Substitutions in a minibinder against an ArnR1-like winged helix-turn-helix protein

The target is an ArnR1-like winged helix-turn-helix domain-containing protein from Nitrososphaerota.

Target sequence: MKYRDRNEIIAQILESANGNRVRLTKIMYDVYLSHTLTKEYVRLLIEKGLIEYLDGERTFKTTVKGMNFLRIHDRVQGLIVGTPTWPRAQEKGSFL

Starting binder sequence: IREALLRLLRDLIETLRKKLEEEEDETRKAEIRELIRLIERFAEKISESGLSDEELVDFAMYAYFSLYIDDIELSEEEERQFREILRQQ

Modelled complex:
């Protein structure tokens, strides 16, 4: 399994709860995190206003601020991953 | 806007390295190290690519969000530098 940095984990959590209210177990399933880690991330995201908790339902939903982070995350990751910085094959393969 | 962002990112890396040296909690140190790597990748990509102003603002916004989420306290100068870049949208 590839390493996920914290922003990727956060983005996956926000995507799991985007559009529909979801329980913690759906987030755990979608993101492949332990119960403890999932709770810690969700608590942080509530504190920062990226996800909201609906107390009476015990559900979570990504806020507008969280959707903005998710959009920016996707755009930036596309720029980093989608543009090769060092084309290894060209650098080595053109060795004459 | 490109040069201003690169200057800000370099200043942020220095700030984060100082915070890392002062930090005692291993979880917090790991968060700071990850932020440093993220910002270093941004500076590298920005230096190597002809990004549009919109794309540069996206990097600035993402960096600011990442610092906010991890409770990194910025100096007044760093806040001013972010405001200047983000105003250019």
């Amino acid at each position: 399994m590839k390493y996920r940095d914290r922003n990727e984990i956060i983005a996956q959590i926000l995507e799991s709860a985007n559009g529909n209210r979801v329980r913690l177990t759906k987030i755990m399933y979608d993101v492949y995190l332990s119960h403890t880690l999932t709770k810690e991330y969700v608590r942080l995201l509530i504190e920062k206003g990226l996800i909201e908790y609906l107390d009476g339902e015990r559900t979570f939903k990504t806020t507008v601020k969280g959707m903005n982070f998710l959009r920016i995350h996707d755009r930036v990751q596309g720029l980093i991953v989608g543009t090769p910085t060092w084309p290894r094959a060209q650098e080595k393969g053109s060795f004459l | 806007i490109r040069e201003a962002l690169l200057r800000l990112l370099r200043d942020l890396i220095e700030t984060l390295r100082k915070k890392l040296e002062e930090e005692e909690d291993e979880t917090r140190k790991a968060e700071i190290r990850e932020l440093i790597r993220l910002i270093e990748r941004f500076a590298e990509k920005i230096s190597e690519s002809g990004l549009s102003d919109e794309e540069l603002v996206d990097f600035a916004m993402y960096a600011y969000f990442s610092l906010y989420i991890d409770d990194i306290e910025l100096s007044e100068e760093e806040e001013r530098q972010f405001r200047e870049i983000l105003r250019q949208q």

Every structure and outcome here is a computed prediction rather than a measurement.

The first step makes L51Y and E55A in the binder. L51, in a loop, has no steady target contact, while E55, in helix 3, rests against target L79. Following these substitutions, the complex shows improved predicted binding. Y51 packs on L79 and hydrogen-bonds to its backbone, and A55 keeps its own contact there. Adding a ring and removing a charge both plausibly suit this leucine. The pair is carried forward in the parent sequence, the best design so far.

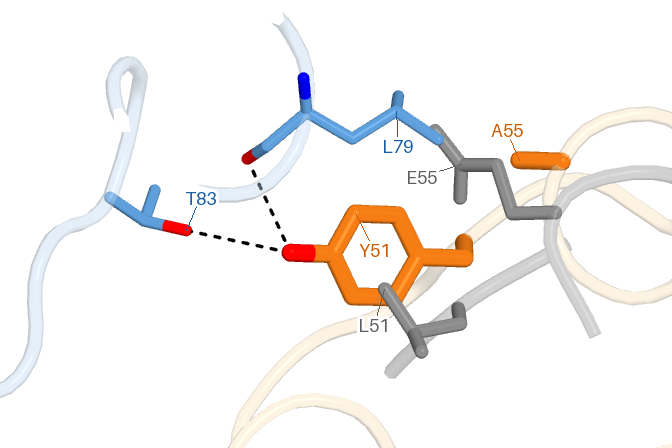
L51Y and E55A near target L79 and T83, with old side chains gray, new ones orange and target residues blue. Dashes in these pictures mark polar contacts in a single prediction; the discussion ignores those that don't recur across predictions.

Next come F42Y and Y68F. F42, in helix 2, lies against target V76 and I80, while Y68, in helix 3, hydrogen-bonds with target K48 and K65. With this pair, predicted affinity falls. Y42 keeps its packing, but F68 loses the hydrogen bonds to K65 and to the K48 backbone. Removing a useful hydroxyl may be the cost, or adding one beside nonpolar residues.

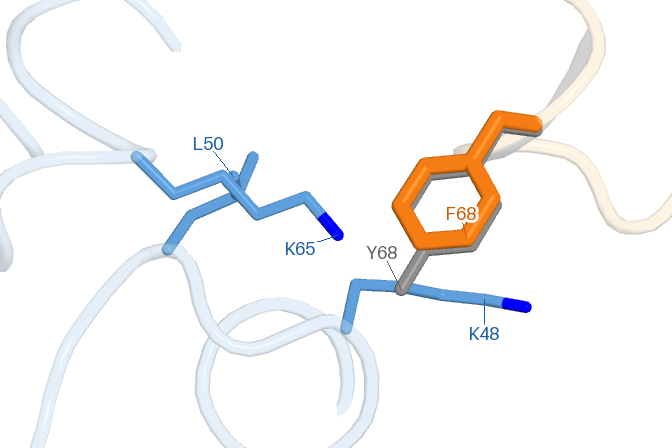
Y68F with target K48, L50 and K65.

The binder is then altered by E44G and I69E. E44 makes no steady contact, whereas I69, in helix 3, sits against target I10, L50 and F69. Its modelled grip is greatly loosened, and no reliable pose emerges. Burying a charge among nonpolar side chains is probably costly, and glycine may also destabilize helix 2.

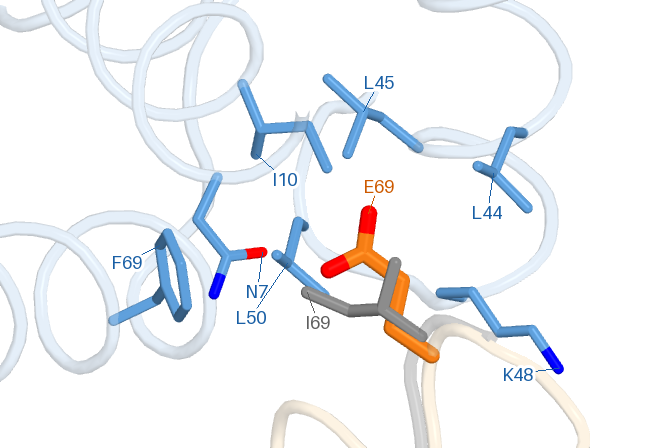
I69E laid onto the parent's pose, with target residues including I10, L50 and F69.

Y62G comes with D71Y. Y62, in helix 3, hydrogen-bonds to target N7 and H73 and also packs on F69, I72 and V76. The loop residue D71 forms a salt bridge with target K48, close to the like-charged E47. After these substitutions, predicted affinity is much lower, and the binder cannot be placed confidently. Glycine removes a ring from the middle of the interface, a likely cause, though losing the salt bridge could contribute.

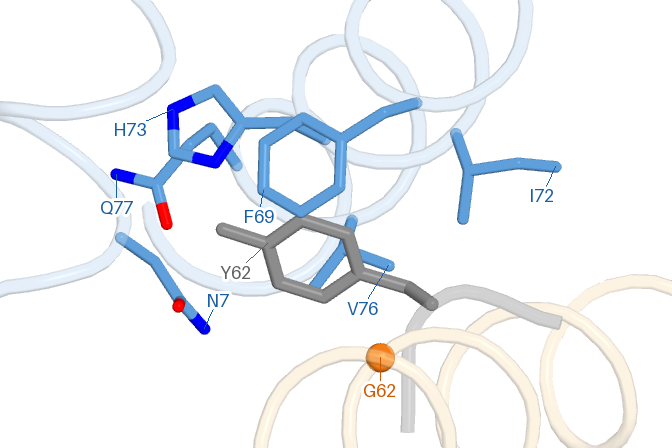
Y62G with target N7, F69, I72, H73, V76 and Q77.

Y62T and Y68S replace the binder's central tyrosine and the one bonded to target K48 and K65. Following this step, the complex shows severely impaired predicted binding. T62 only grazes target N7, I72 and V76, and S68 retains just the hydrogen bond from its own backbone to K48. A hydroxyl on a short side chain apparently cannot replace tyrosine's reach and surface at one or both sites.

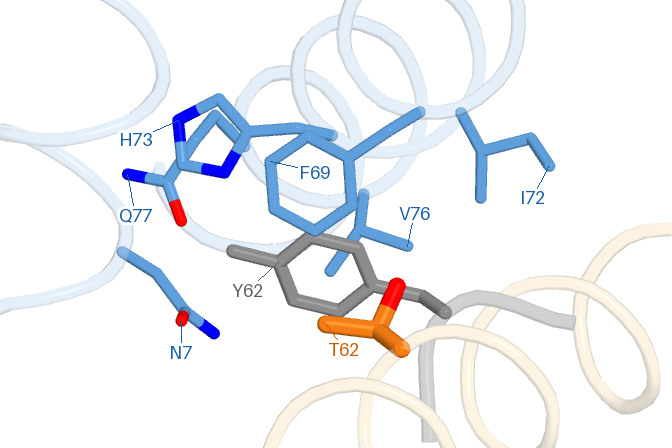
Y62T with target N7, F69, I72, H73, V76 and Q77.

E31L and E34K both lie in helix 2. E31 forms a salt bridge with target R6, while E34 packs on target D5 and R6 and hydrogen-bonds to the R6 backbone. With these substitutions, computed affinity falls. L31 scarcely reaches R6, and K34 only brushes target Y3 and D5. Lysine ends the pairing of like charges with D5, but the lost interactions and a positive charge near R6 may outweigh that.

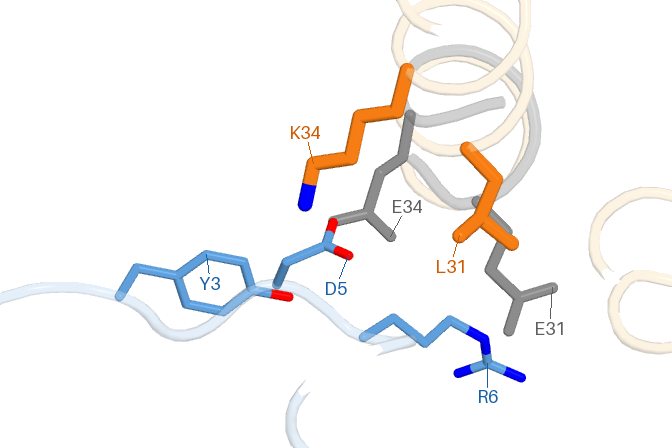
E34K and E31L with target Y3, D5 and R6.

The binder is next altered by E34H and F42L, replacing the glutamate beside target D5 and R6 and the ring on target V76 and I80. Its predicted grip is tightened. H34 packs on target R6 and N7 and hydrogen-bonds to N7, while L42 makes only slight contact with V76 and I80. A mostly neutral histidine plausibly fits between opposite charges, although its effect cannot be separated from the leucine's. Both substitutions join the parent sequence.

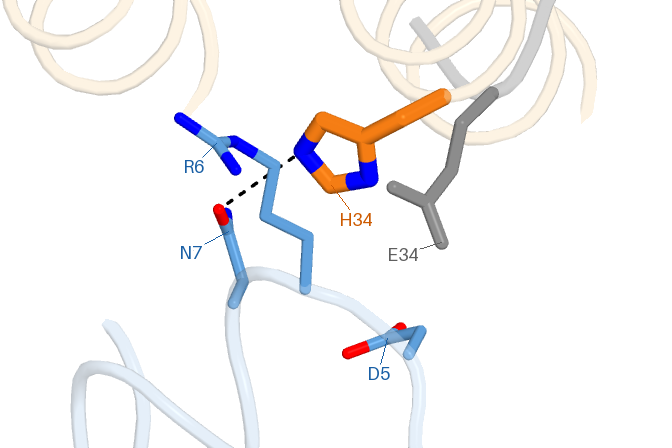
E34H with target D5, R6 and N7.

D58L and F59M change neighbors in helix 3. D58 touches target I72 and forms a salt bridge with R75, and F59 covers target V76, L79 and I80. After this step, predicted affinity is about the same, so the parent sequence stays. L58 packs on R75, and M59 reaches V76 and L79 but not I80. Nonpolar packing may compensate for the salt bridge, and the ring seems dispensable.

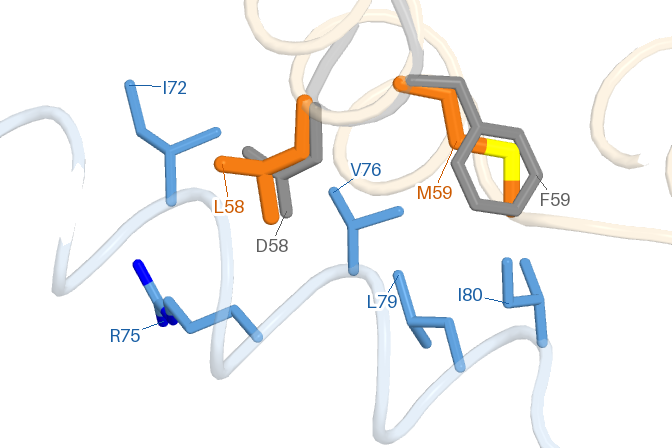
D58L and F59M with target I72, R75, V76, L79 and I80.

H34R and F59R replace the histidine on target R6 and N7 and the phenylalanine on target V76, L79 and I80. Following these substitutions, modelled binding is badly impaired. R34 loses N7 and brings a like charge to R6. R59 still touches V76 and L79, but carries a charge onto a nonpolar patch, and binder Y51 loses its hydrogen bond. Either arginine could be responsible.

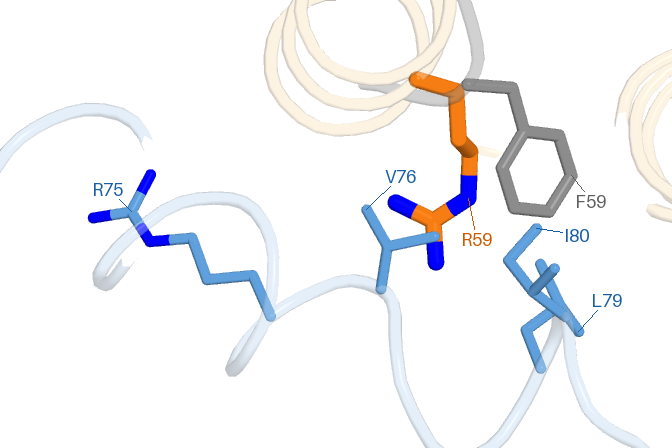
F59R with target R75, V76, L79 and I80.

Y51D is paired with I69W. Y51 packs and hydrogen-bonds at target L79, and I69 now rests on target L50 and F69. With this pair, predicted affinity falls steeply, leaving no trustworthy pose. Tryptophan may be too large for the isoleucine's space, and aspartate offers a charge where a ring lay against leucine.

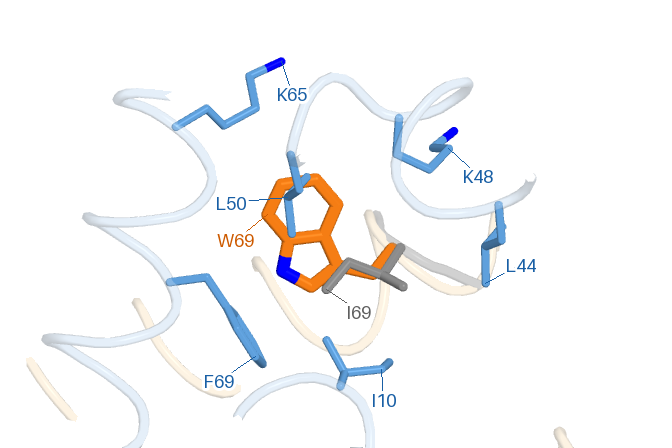
I69W laid onto the parent's pose, with target residues including I10, L50 and F69.

The binder is altered by L38T and Y62E. L38, in helix 2, only grazes target N7, while Y62 hydrogen-bonds to N7 and packs on target F69, I72, H73 and V76. Its computed grip is greatly loosened. T38 has no steady contact, and E62 hydrogen-bonds to H73 but packs only on V76. Binder E31 and H34 also lose their polar bonds. As with glycine and threonine at position 62, the missing ring is the likeliest explanation.

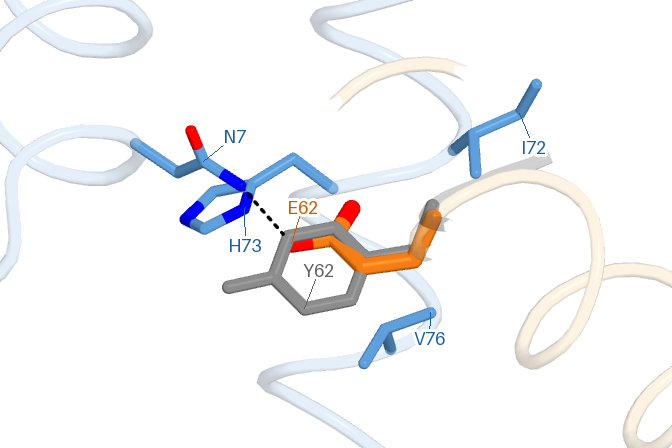
Y62E with target N7, I72, H73 and V76, the old binder laid onto the new pose.

K45R and D58S follow. K45, in helix 2, leans on target I80, and D58 pairs with target R75. After these substitutions, expected affinity is essentially the same, and the parent sequence is kept. R45 packs on I80 and hydrogen-bonds to its backbone, while S58 hydrogen-bonds to R75. Again, position 58 appears not to need a charge.

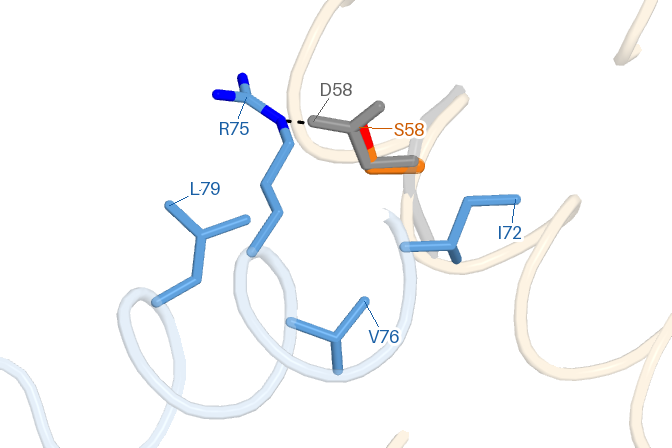
D58S with target I72, R75, V76 and L79.

L42T and D58N replace the leucine in light contact with target V76 and I80 and the aspartate facing target R75. Following this step, the complex shows sharply impaired predicted binding. T42 has no steady contact, and N58 hydrogen-bonds to R75 much as serine does, so suspicion falls on L42T. The small contact changes hardly explain so large a drop. Leucine may help hold the binder's helices together, and threonine is also less favorable in a helix.

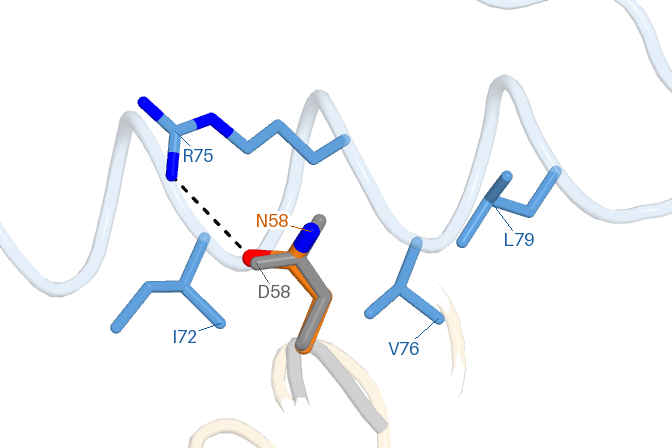
D58N with target I72, R75, V76 and L79.

E31Y and D58Y replace the acidic partners of target R6 and R75. With these substitutions, predicted affinity stays roughly where it was, and the parent sequence stands. Y31 packs on R6, while Y58 packs on target I72 and R75 and hydrogen-bonds to R71. Rings lying against arginines may make up for the lost salt bridges.

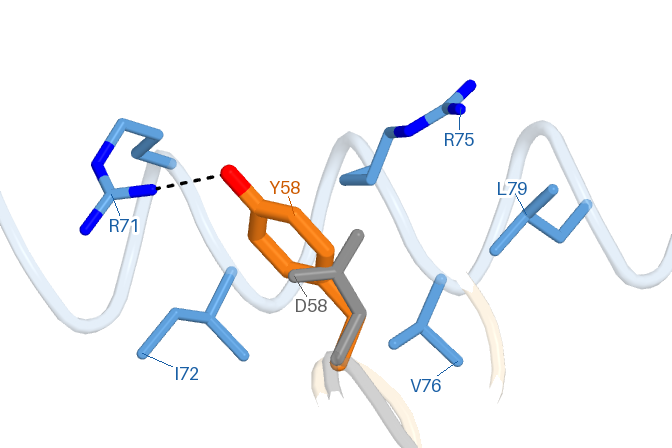
D58Y with target R71, I72, R75, V76 and L79.

The binder is then altered by K45S and F59L. Both old residues touch target I80, and F59 also covers V76 and L79. Its modelled grip is kept about as it was, so the parent sequence is retained. S45 hardly reaches I80, and L59 holds only V76 and L79. These contacts with I80 therefore seem to contribute little.

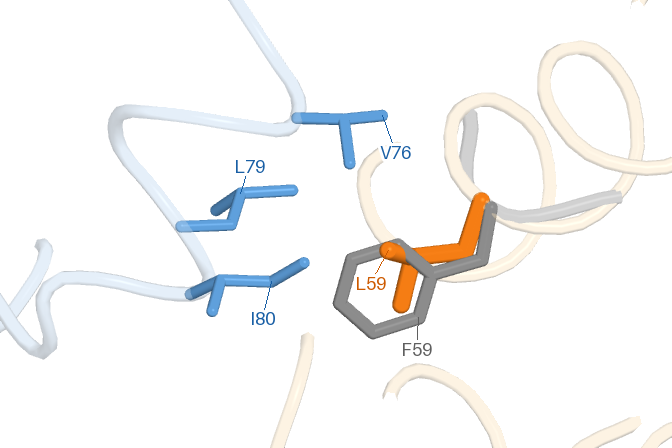
F59L with target V76, L79 and I80.

F59I comes with F65L. F59 lies on the target's V76 patch, while F65, also in helix 3, spreads across target L50, K65, N68 and F69. After this step, predicted affinity is much the same, and the parent sequence remains. I59 packs on V76 and L79, and L65 keeps only F69. Nonpolar character may matter more than a ring at both positions.

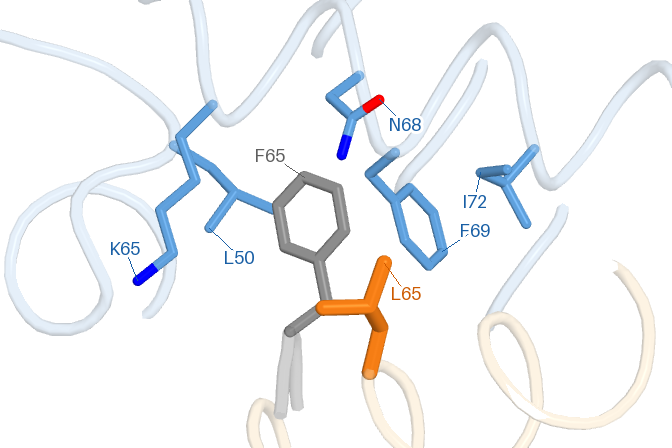
F65L with target L50, K65, N68, F69 and I72.

K45L and S66Y replace the lysine on target I80 and a helix 3 serine that hydrogen-bonds to target N7. Following these substitutions, computed binding is strongly impaired. L45 still packs on I80, and Y66 packs on target N7 and F69 and hydrogen-bonds to the N7 backbone. Elsewhere, binder H34, Y51 and F59 lose contacts. Since position 45 tolerates arginine and serine, the likelier cause is the bulky tyrosine wedging the partners apart.

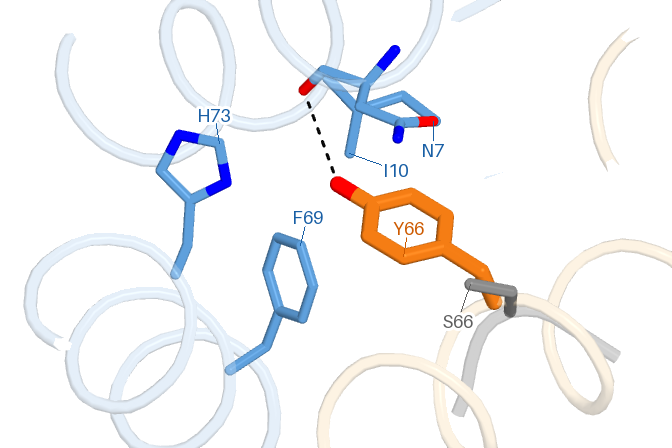
S66Y with target N7, I10, F69 and H73.

Y68F returns alongside D70N. Y68 hydrogen-bonds with target K48 and K65, and D70, in helix 3, packs on target R6 and forms a salt bridge with it. With this pair, predicted affinity falls. F68 only packs on K48, and N70 makes a hydrogen bond to R6 in place of the salt bridge. Both pairs containing Y68F fare worse, suggesting that the hydroxyl matters, though the lost charge may count too.

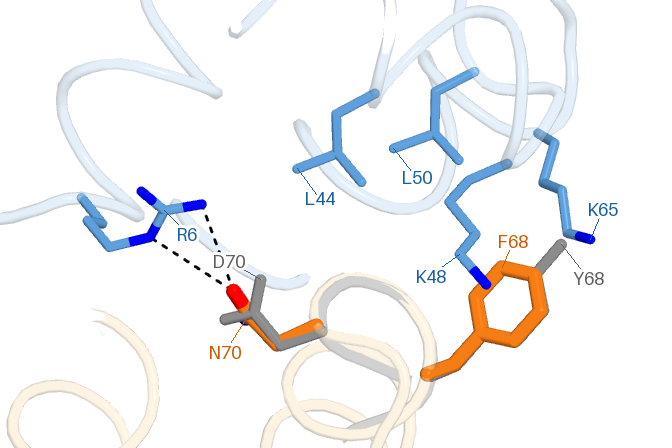
Y68F and D70N with target R6, L44, K48, L50 and K65.

The best design overall carries E34H, F42L, L51Y and E55A. It has a confidently modelled interface and is predicted to bind far better than the starting design.

Final binder sequence: IREALLRLLRDLIETLRKKLEEEEDETRKAEIRHLIRLIERLAEKISESGYSDEALVDFAMYAYFSLYIDDIELSEEEERQFREILRQQ

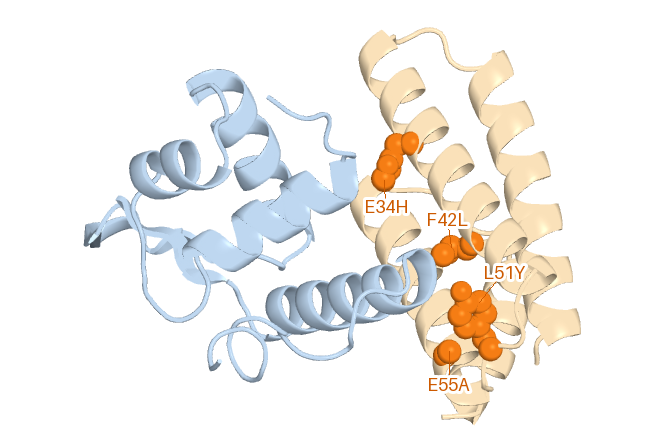
The final complex, with the target pale blue, the binder pale orange and side chains that differ from the start as orange spheres.

Because substitutions come in pairs, the needs of single positions are inferences. The predictions favor an interface carried by binder helix 3, with tyrosine at 62 spanning target N7, F69, I72, H73 and V76, a small polar residue at 66, and isoleucine at 69 against target L50 and F69. They also favor tyrosine at 68 for target K48 and K65, and perhaps aspartate at 70 for target R6. Binder positions 59 and 65 need nonpolar side chains, though not necessarily rings.

Around this core, the predictions favor histidine at binder position 34 by target R6 and N7, a nonpolar residue at 42, and tyrosine at 51 with alanine at 55 against target L79. Positions 45 and 58 are fairly permissive, and 31 accepts glutamate or tyrosine. The predictions argue against lysine or arginine at 34, charges at 51, 59 or 69, large rings at 66 or 69, and giving up the tyrosine at 62.